The target is a dehydratase from Actinomycetes, possibly a single domain of it.

Target sequence: MTTFTSLDELRAAVGSELGAAGPILVTQDRINGFADVTEDHQWIHIDAERAAAGPFGTTIAHGYLTLSFVAPFLESLLVVEGVKATLNYGLDSVRFPTPVPSGSEVSATAVLAEVADKPGGAEVRVKLTMTIPTSPKPVCVATVVMRIVE

Starting minibinder sequence: SEAERRRAVFRRLEALVEKYLPEVRRLHAEGKRSGDRAEAKRRMLAAMNRAAAEYFAIFDENAELDFDMSDVQLLIEFHDKAFDIIDQ

Structure prediction before any mutation:
């Protein structure tokens, strides 16, 4: 966890690593739940028998489920005190180089890439890299745009 | 060039899936003729597992090209088609 006592302290830290967060356990129940709420029931996510015969030998998480962990990871990695709000505003980019098998533990590291002044606050860019123990490649790489309101 | 090597690997991957799809169709037809649909399904799933194993073996032979999830699309499409056949 990295805690900044002000927006000025955050500005001074551009380029720094924010530490590590996780793991988050990605159970089949969580994958099924995400499938239900997003209406994406492709066999590769939810059908254990077909997925066992599939390219990865098991079911895999939706890429967007993995991306959704940005919120809990950033809450753990980046805390800015003395502000009214920190909003998830958008994404510049996201890629999913490697699948997340059911039962995987996903962890994240982050780099503070940019703090841009905006009326009443700042626009902050954080580069997140999410990994699992069984893969040397990341399962998600994203540049997240946050809006800080003073 | 890396681009030429990648294209050559991709042609091998295409040939691989084109080899296995007719095999899945033949196994399905054999199951209809025999009436043993459960055994035919097991054989179709086994053929699909072999296709996946050979597909990733080609990635391993060419590890310097650093393949990722975007390069698995042909295999996923093959599995989609194979499952459609199984459901017939």
């Amino acid at each position: 966890m990295t805690t900044f006592t002000s927006l000025d302290e955050l500005r001074a830290a551009v380029g720094s690593e924010l530490g590590a967060a996780g793991p988050i356990l990605v159970t089949q129940d969580r994958i099924n739940g995400f499938a239900d709420v997003t209406e994406d029931h492709q066999w590769i996510h939810i059908d254990a028998e077909r997925a066992a015969a599939g390219p990865f030998g098991t079911t895999i998480a939706h890429g967007y489920l993995t991306l959704s962990f940005v919120a809990p990871f950033l809450e753990s990695l980046l805390v800015v005190e003395g502000v009214k709000a920190t909003l998830n505003y958008g994404l510049d980019s996201v890629r999913f180089p490697t699948p997340v098998p059911s039962g995987s533990e996903v962890s994240a590291t982050a780099v503070l890439a940019e703090v841009a002044d905006k009326p009443g606050g700042a626009e902050v860019r954080v580069k997140l890299t999410m990994t699992i123990p069984t893969s040397p490649k990341p399962v998600c790489v994203a540049t997240v745009v946050m809006r800080i309101v003073e | 060039s890396e681009a030429e090597r990648r294209r050559a690997v991709f042609r091998r991957l295409e040939a691989l899936v084109e080899k296995y799809l007719p095999e899945v169709r033949r196994l399905h037809a054999e199951g209809k003729r025999s009436g043993d649909r459960a055994e035919a399904k097991r054989r179709m799933l086994a053929a699909m597992n072999r296709a996946a194993a050979e597909y990733f073996a080609i990635f391993d032979e060419n590890a310097e090209l650093d393949f990722d999830m975007s390069d698995v699309q042909l295999l996923i499409e093959f599995h989609d088609k194979a499952f459609d056949i199984i459901d017939q």

None of these binders was made or assayed, so every structure and binding effect described here is a prediction.

## Mutant 1: Position 75

L75M, in the binder's third helix, greatly decreases predicted affinity. Leucine packs against target P55, whereas methionine only grazes it, and binder Y55 now meets the proline. A branched, compact side chain probably fits this ring better than a flexible, linear one.

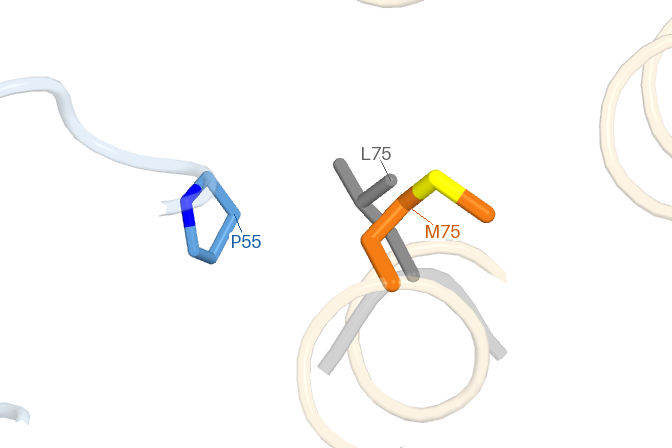
L75M beside target P55, with the old side chain gray, the new one orange and target residues blue. Dashes in these pictures mark polar contacts in a single prediction; the discussion ignores those that don't recur across predictions.

## Mutant 2: Position 56

F56I, in binder helix 2, is inferior by the score. Phenylalanine rests on target P55, but isoleucine finds no stable partner. Binder L75 also leaves P55, and H79 loses target G54 and its hydrogen bond to the target A53 backbone. New contacts from binder Y55 and D66 do not compensate, suggesting that the aromatic ring helps seat its neighbors.

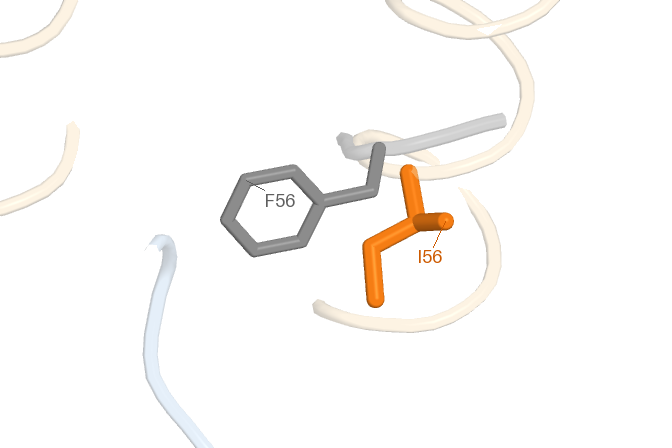
F56I, with the old binder laid onto the new pose and no target residue near enough to draw.

## Mutant 3: Positions 56, 80 and 87

With F56I+D80L+D87T, the modelled interface deteriorates sharply, and the binder cannot be placed reliably. Besides removing the ring on target P55, the substitutions take away D80's hydrogen bond to target W43 and D87's salt bridge to target R50. Leucine cannot accept a hydrogen bond and threonine is uncharged, but their separate costs are unknown.

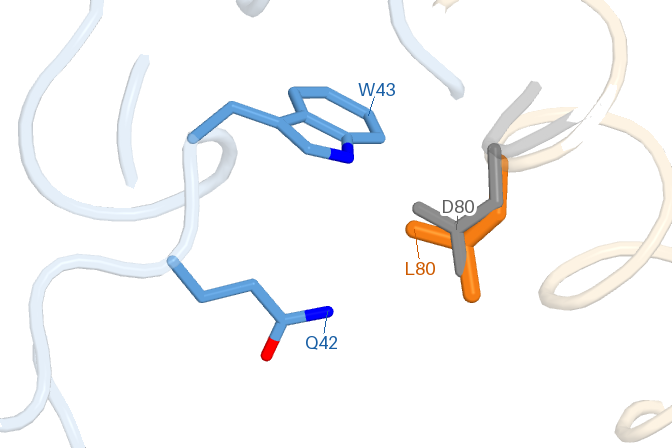
D80L near target Q42 and W43, with the mutant laid onto the earlier design's pose.

## Mutant 4: Positions 48, 67 and 80

Predicted affinity is far lower for M48L+F67Q+D80Q, and no dependable binding pose emerges. Originally, binder M48 brushes target A53, the backbone of loop residue F67 hydrogen-bonds to target K137, and D80 bonds to target W43. Glutamine could in principle preserve both bonds, so the contacts alone do not identify the cause.

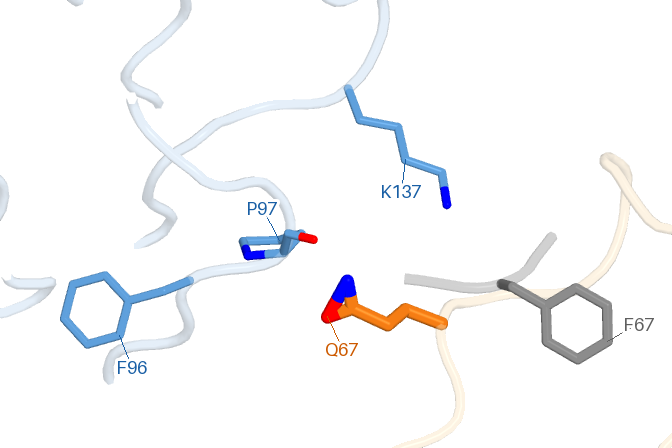
F67Q near target F96, P97 and K137, with the mutant laid onto the earlier design's pose.

## Mutant 5: Position 49

N49K, in binder helix 2, increases predicted affinity and becomes the working design. Asparagine only skims target A52 and A53, while lysine packs against A53. Its longer hydrocarbon stem plausibly covers the alanine's methyl group while leaving the charge in water.

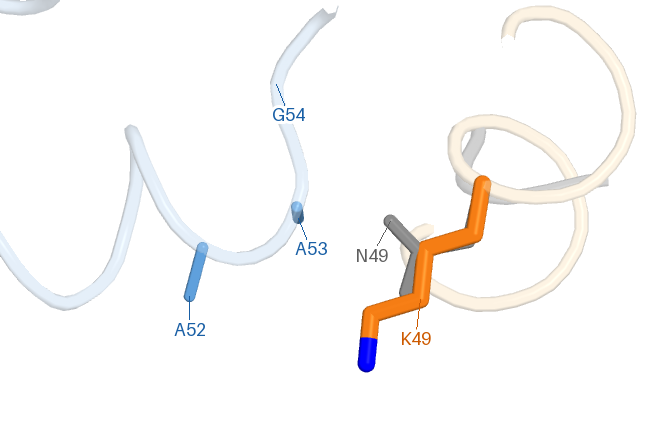
N49K beside target A52, A53 and G54.

## Mutant 6: Positions 75, 76 and 83

L75R+I76V+F83V is far inferior to the working design by the score, and its placement is uncertain. In binder helix 3, L75 packs on target P55, I76 lightly touches it, and F83 lies against target W43 and R50. Adding a charge and shortening the other side chains probably weakens this nonpolar face.

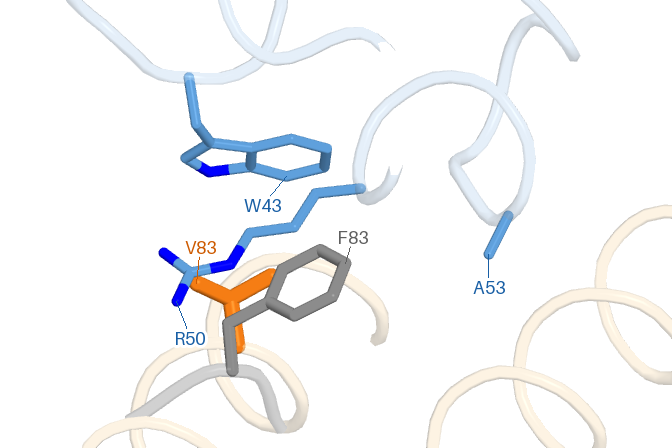
F83V with target W43, R50 and A53.

## Mutant 7: Position 79

The modelled interface deteriorates with H79F. Phenylalanine keeps histidine's packing on target W43, G54 and P55, but has no donor for the hydrogen bond to the target A53 backbone. Binder L45 and K49 also lose their packing on A53. In this background, those losses appear to go uncompensated.

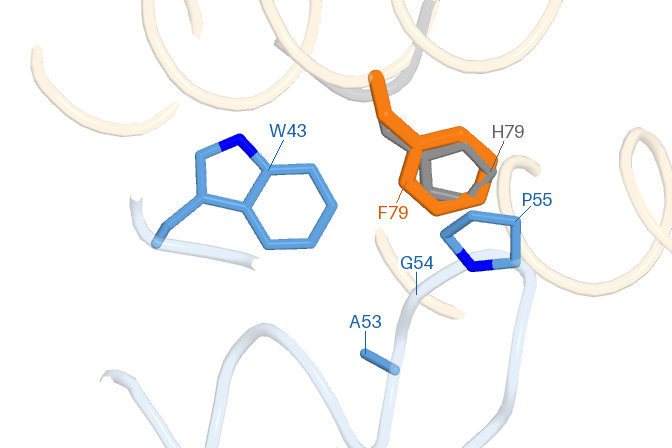
H79F among target W43, A53, G54 and P55.

## Mutant 8: Positions 49, 72 and 83

K49I+V72I+F83M lowers predicted affinity substantially and yields no trustworthy pose. The substitutions alter the binder residues that cover target A53, F56 and the W43/R50 pair, respectively. All the replacements are hydrophobic, so shape may matter more here than nonpolar character alone.

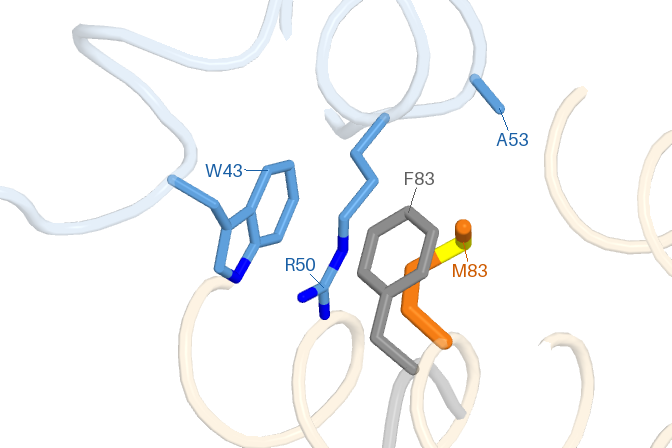
F83M with target W43, R50 and A53.

## Mutant 9: Positions 41, 68 and 83

For K41Q+D68F+F83Y, predicted affinity is lower. In the binder loop, F68 extends aspartate's contact with target P97 to R95 and F96, and neighboring M69 gains contacts with target F96 and T98. Y83 retains the packing on target W43 and R50 and adds a hydrogen bond to the R50 backbone.

However, neutral Q41 gives up the salt bridge to target E49, binder D66 loses its bridge to target K137, and binder L45 and K49 leave target A53. These losses may outweigh the added packing.

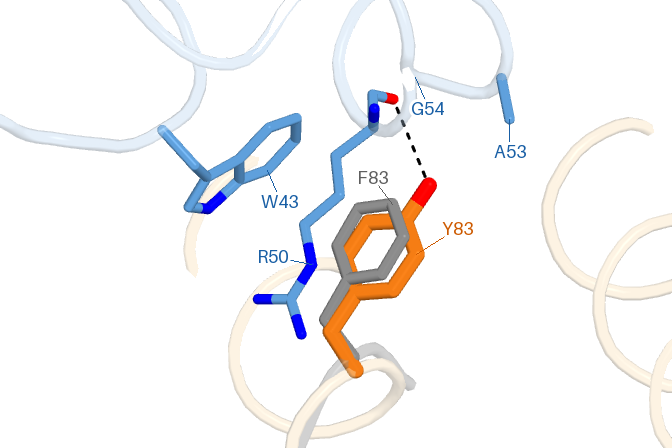
F83Y beside target W43, R50, A53 and G54.

## Mutant 10: Positions 48, 66 and 72

M48D+D66G+V72E causes a large decrease in predicted affinity, with no reliable placement of the binder. Glycine cannot maintain D66's salt bridge to target K137 and may loosen the loop. Acidic groups also replace M48, near target A53, and V72, against target F56. Burying charges at these nonpolar sites is likely to be costly.

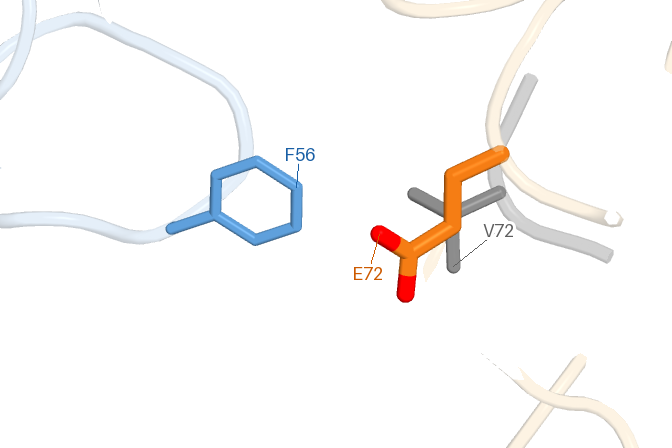
V72E next to target F56.

## Mutant 11: Positions 67, 79 and 83

By the score, F67Y+H79Y+F83M is much inferior. Y67 loses the backbone hydrogen bond to target K137. Y79 preserves histidine's packing but not its bond to target A53, while M83 keeps target R50 and trades W43 for A53. Binder K41 loses its salt bridge, and L45 and K49 leave A53. Binder M69 again gains contacts with target F96 and T98, evidently too little to offset the losses.

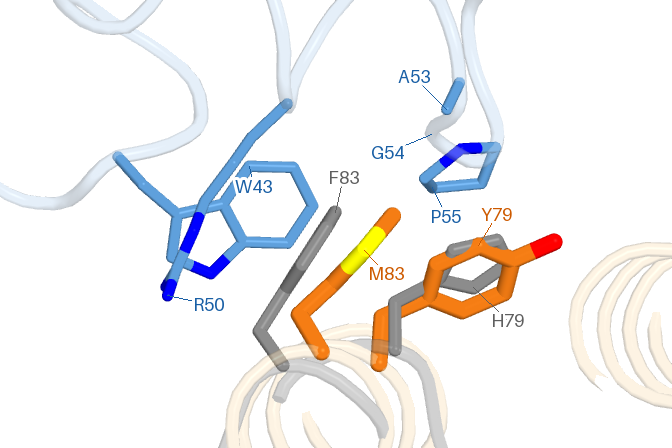
H79Y+F83M among target W43, R50, A53, G54 and P55.

## Mutant 12: Position 27

L27I leaves predicted affinity essentially unchanged and is not kept. Neither side chain, in binder helix 1, makes a lasting contact with the target, consistent with a conservative substitution outside the interface.

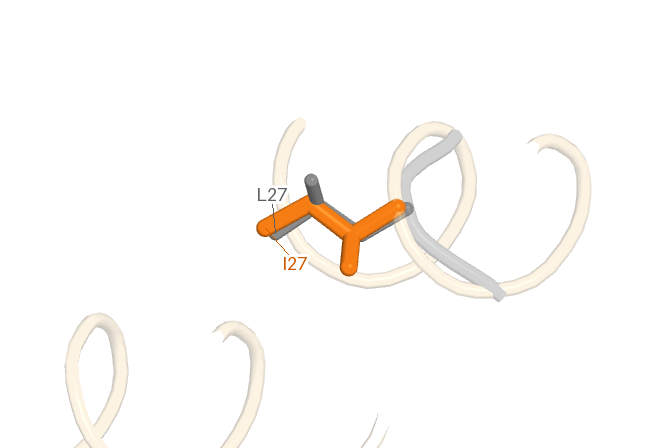
L27I, with no target residue near enough to draw.

## Mutant 13: Positions 54, 79 and 80

With E54R+H79F+D80S, the modelled interface improves, and this mutant becomes the working design. Binder position 54 has no stable target contact before or after. F79 again keeps the ring packing and forfeits the bond to target A53, while the smaller, neutral S80 preserves the hydrogen bond to target W43. Binder M69 gains a backbone bond to target F96 and packing on F96 and T98. Binder L45 and K49 leave A53, and binder F56 leaves target F56.

H79F alone lowers predicted affinity, so its companions presumably make the difference, singly or together. The M69 contacts are not a sufficient explanation, since they also appear in mutants 9 and 11.

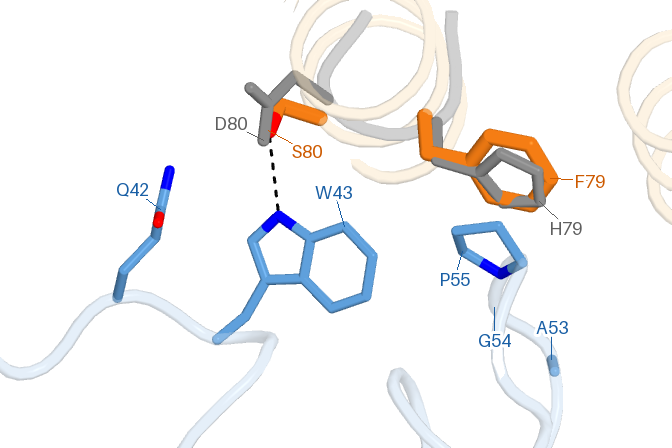
H79F+D80S near target Q42, W43, A53, G54 and P55.

## Mutant 14: Positions 66, 80 and 84

Predicted affinity decreases markedly with D66E+S80I+D84E. Although the glutamates keep their charge, E66 loses the salt bridge to target K137 and E84 the bridge to target R50, suggesting that side-chain length matters. I80 packs on target W43 but cannot hydrogen-bond to it. Binder A52 gains contact with target P55, while F83 loses target A53.

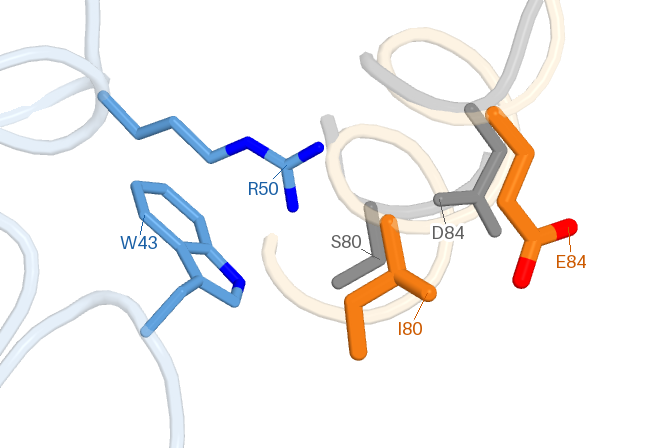
S80I+D84E beside target W43 and R50.

## Mutant 15: Positions 5, 10 and 59

R5M+F10K+F59L is superior by the score and is carried forward as the working design. Positions 5 and 10 lie in binder helix 1 and position 59 in helix 2, and none engages the target steadily before or after. The contacts do not explain the gain, which may arise indirectly through helix packing.

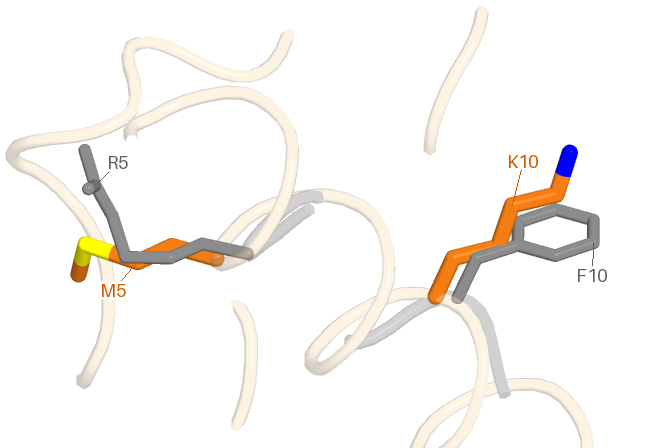
R5M+F10K, with no target residue near enough to draw.

## Mutant 16: Position 79

F79A gives lower predicted affinity. Alanine still touches target W43 but no longer reaches G54 or P55. Binder F83 picks up G54, yet apparently cannot replace a ring that spans the site.

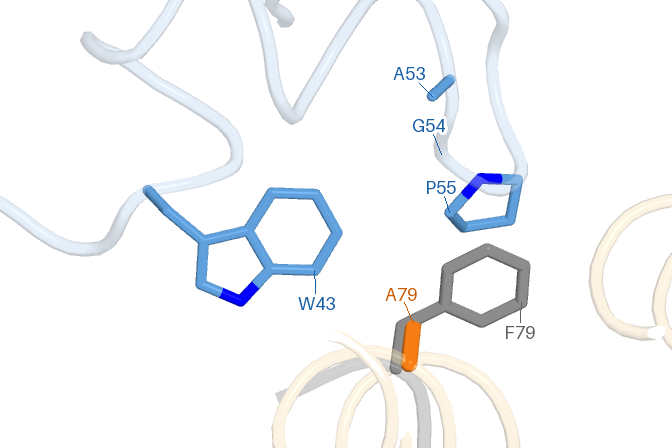
F79A with target W43, A53, G54 and P55.

## What the target wants from a binder

The best design is mutant 15, carrying R5M+F10K+N49K+E54R+H79F+D80S+F59L. Its predicted affinity is far higher than the starting design's, and its interface is modelled with confidence.

Final sequence: SEAEMRRAVKRRLEALVEKYLPEVRRLHAEGKRSGDRAEAKRRMLAAMKRAAARYFAILDENAELDFDMSDVQLLIEFFSKAFDIIDQ

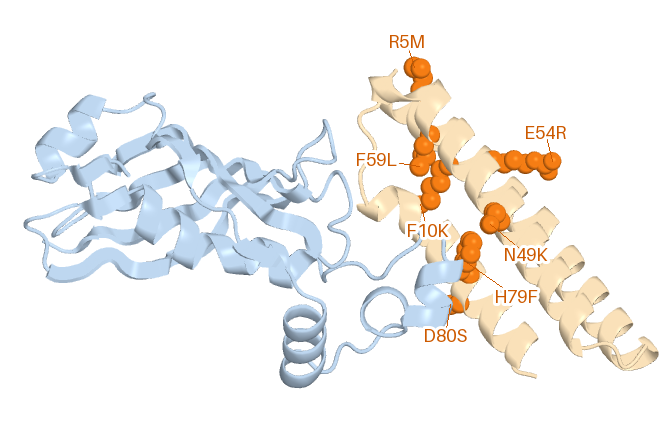
The final complex, with the target pale blue, the binder pale orange and side chains that differ from the start as orange spheres.

The predictions favor a closely fitted nonpolar core. Binder F56 and L75 cover target P55, and a ring at binder position 79 spans target W43, G54 and P55. Single substitutions give these positions the clearest support. Binder M69, V72 and I76 surround target F56, while F83 covers target W43, R50 and A53.

Around this core, the models favor a small hydrogen-bond acceptor at binder position 80 for target W43, and complementary charges: binder K41 with target E49, D68 with R95, and D84 and D87 with R50. Backbone hydrogen bonds link binder F67 to target K137 and binder M69 to target F96. Lysine is favored over asparagine at binder position 49, although its contact with target A53 does not persist.

The predictions argue against shrinking the rings at binder positions 56 and 79 or replacing L75 with methionine. More tentatively, because the evidence comes from combined substitutions, they disfavor charges at 72 and 75, aliphatic side chains at 80 and 83, and longer acids at 66 and 84.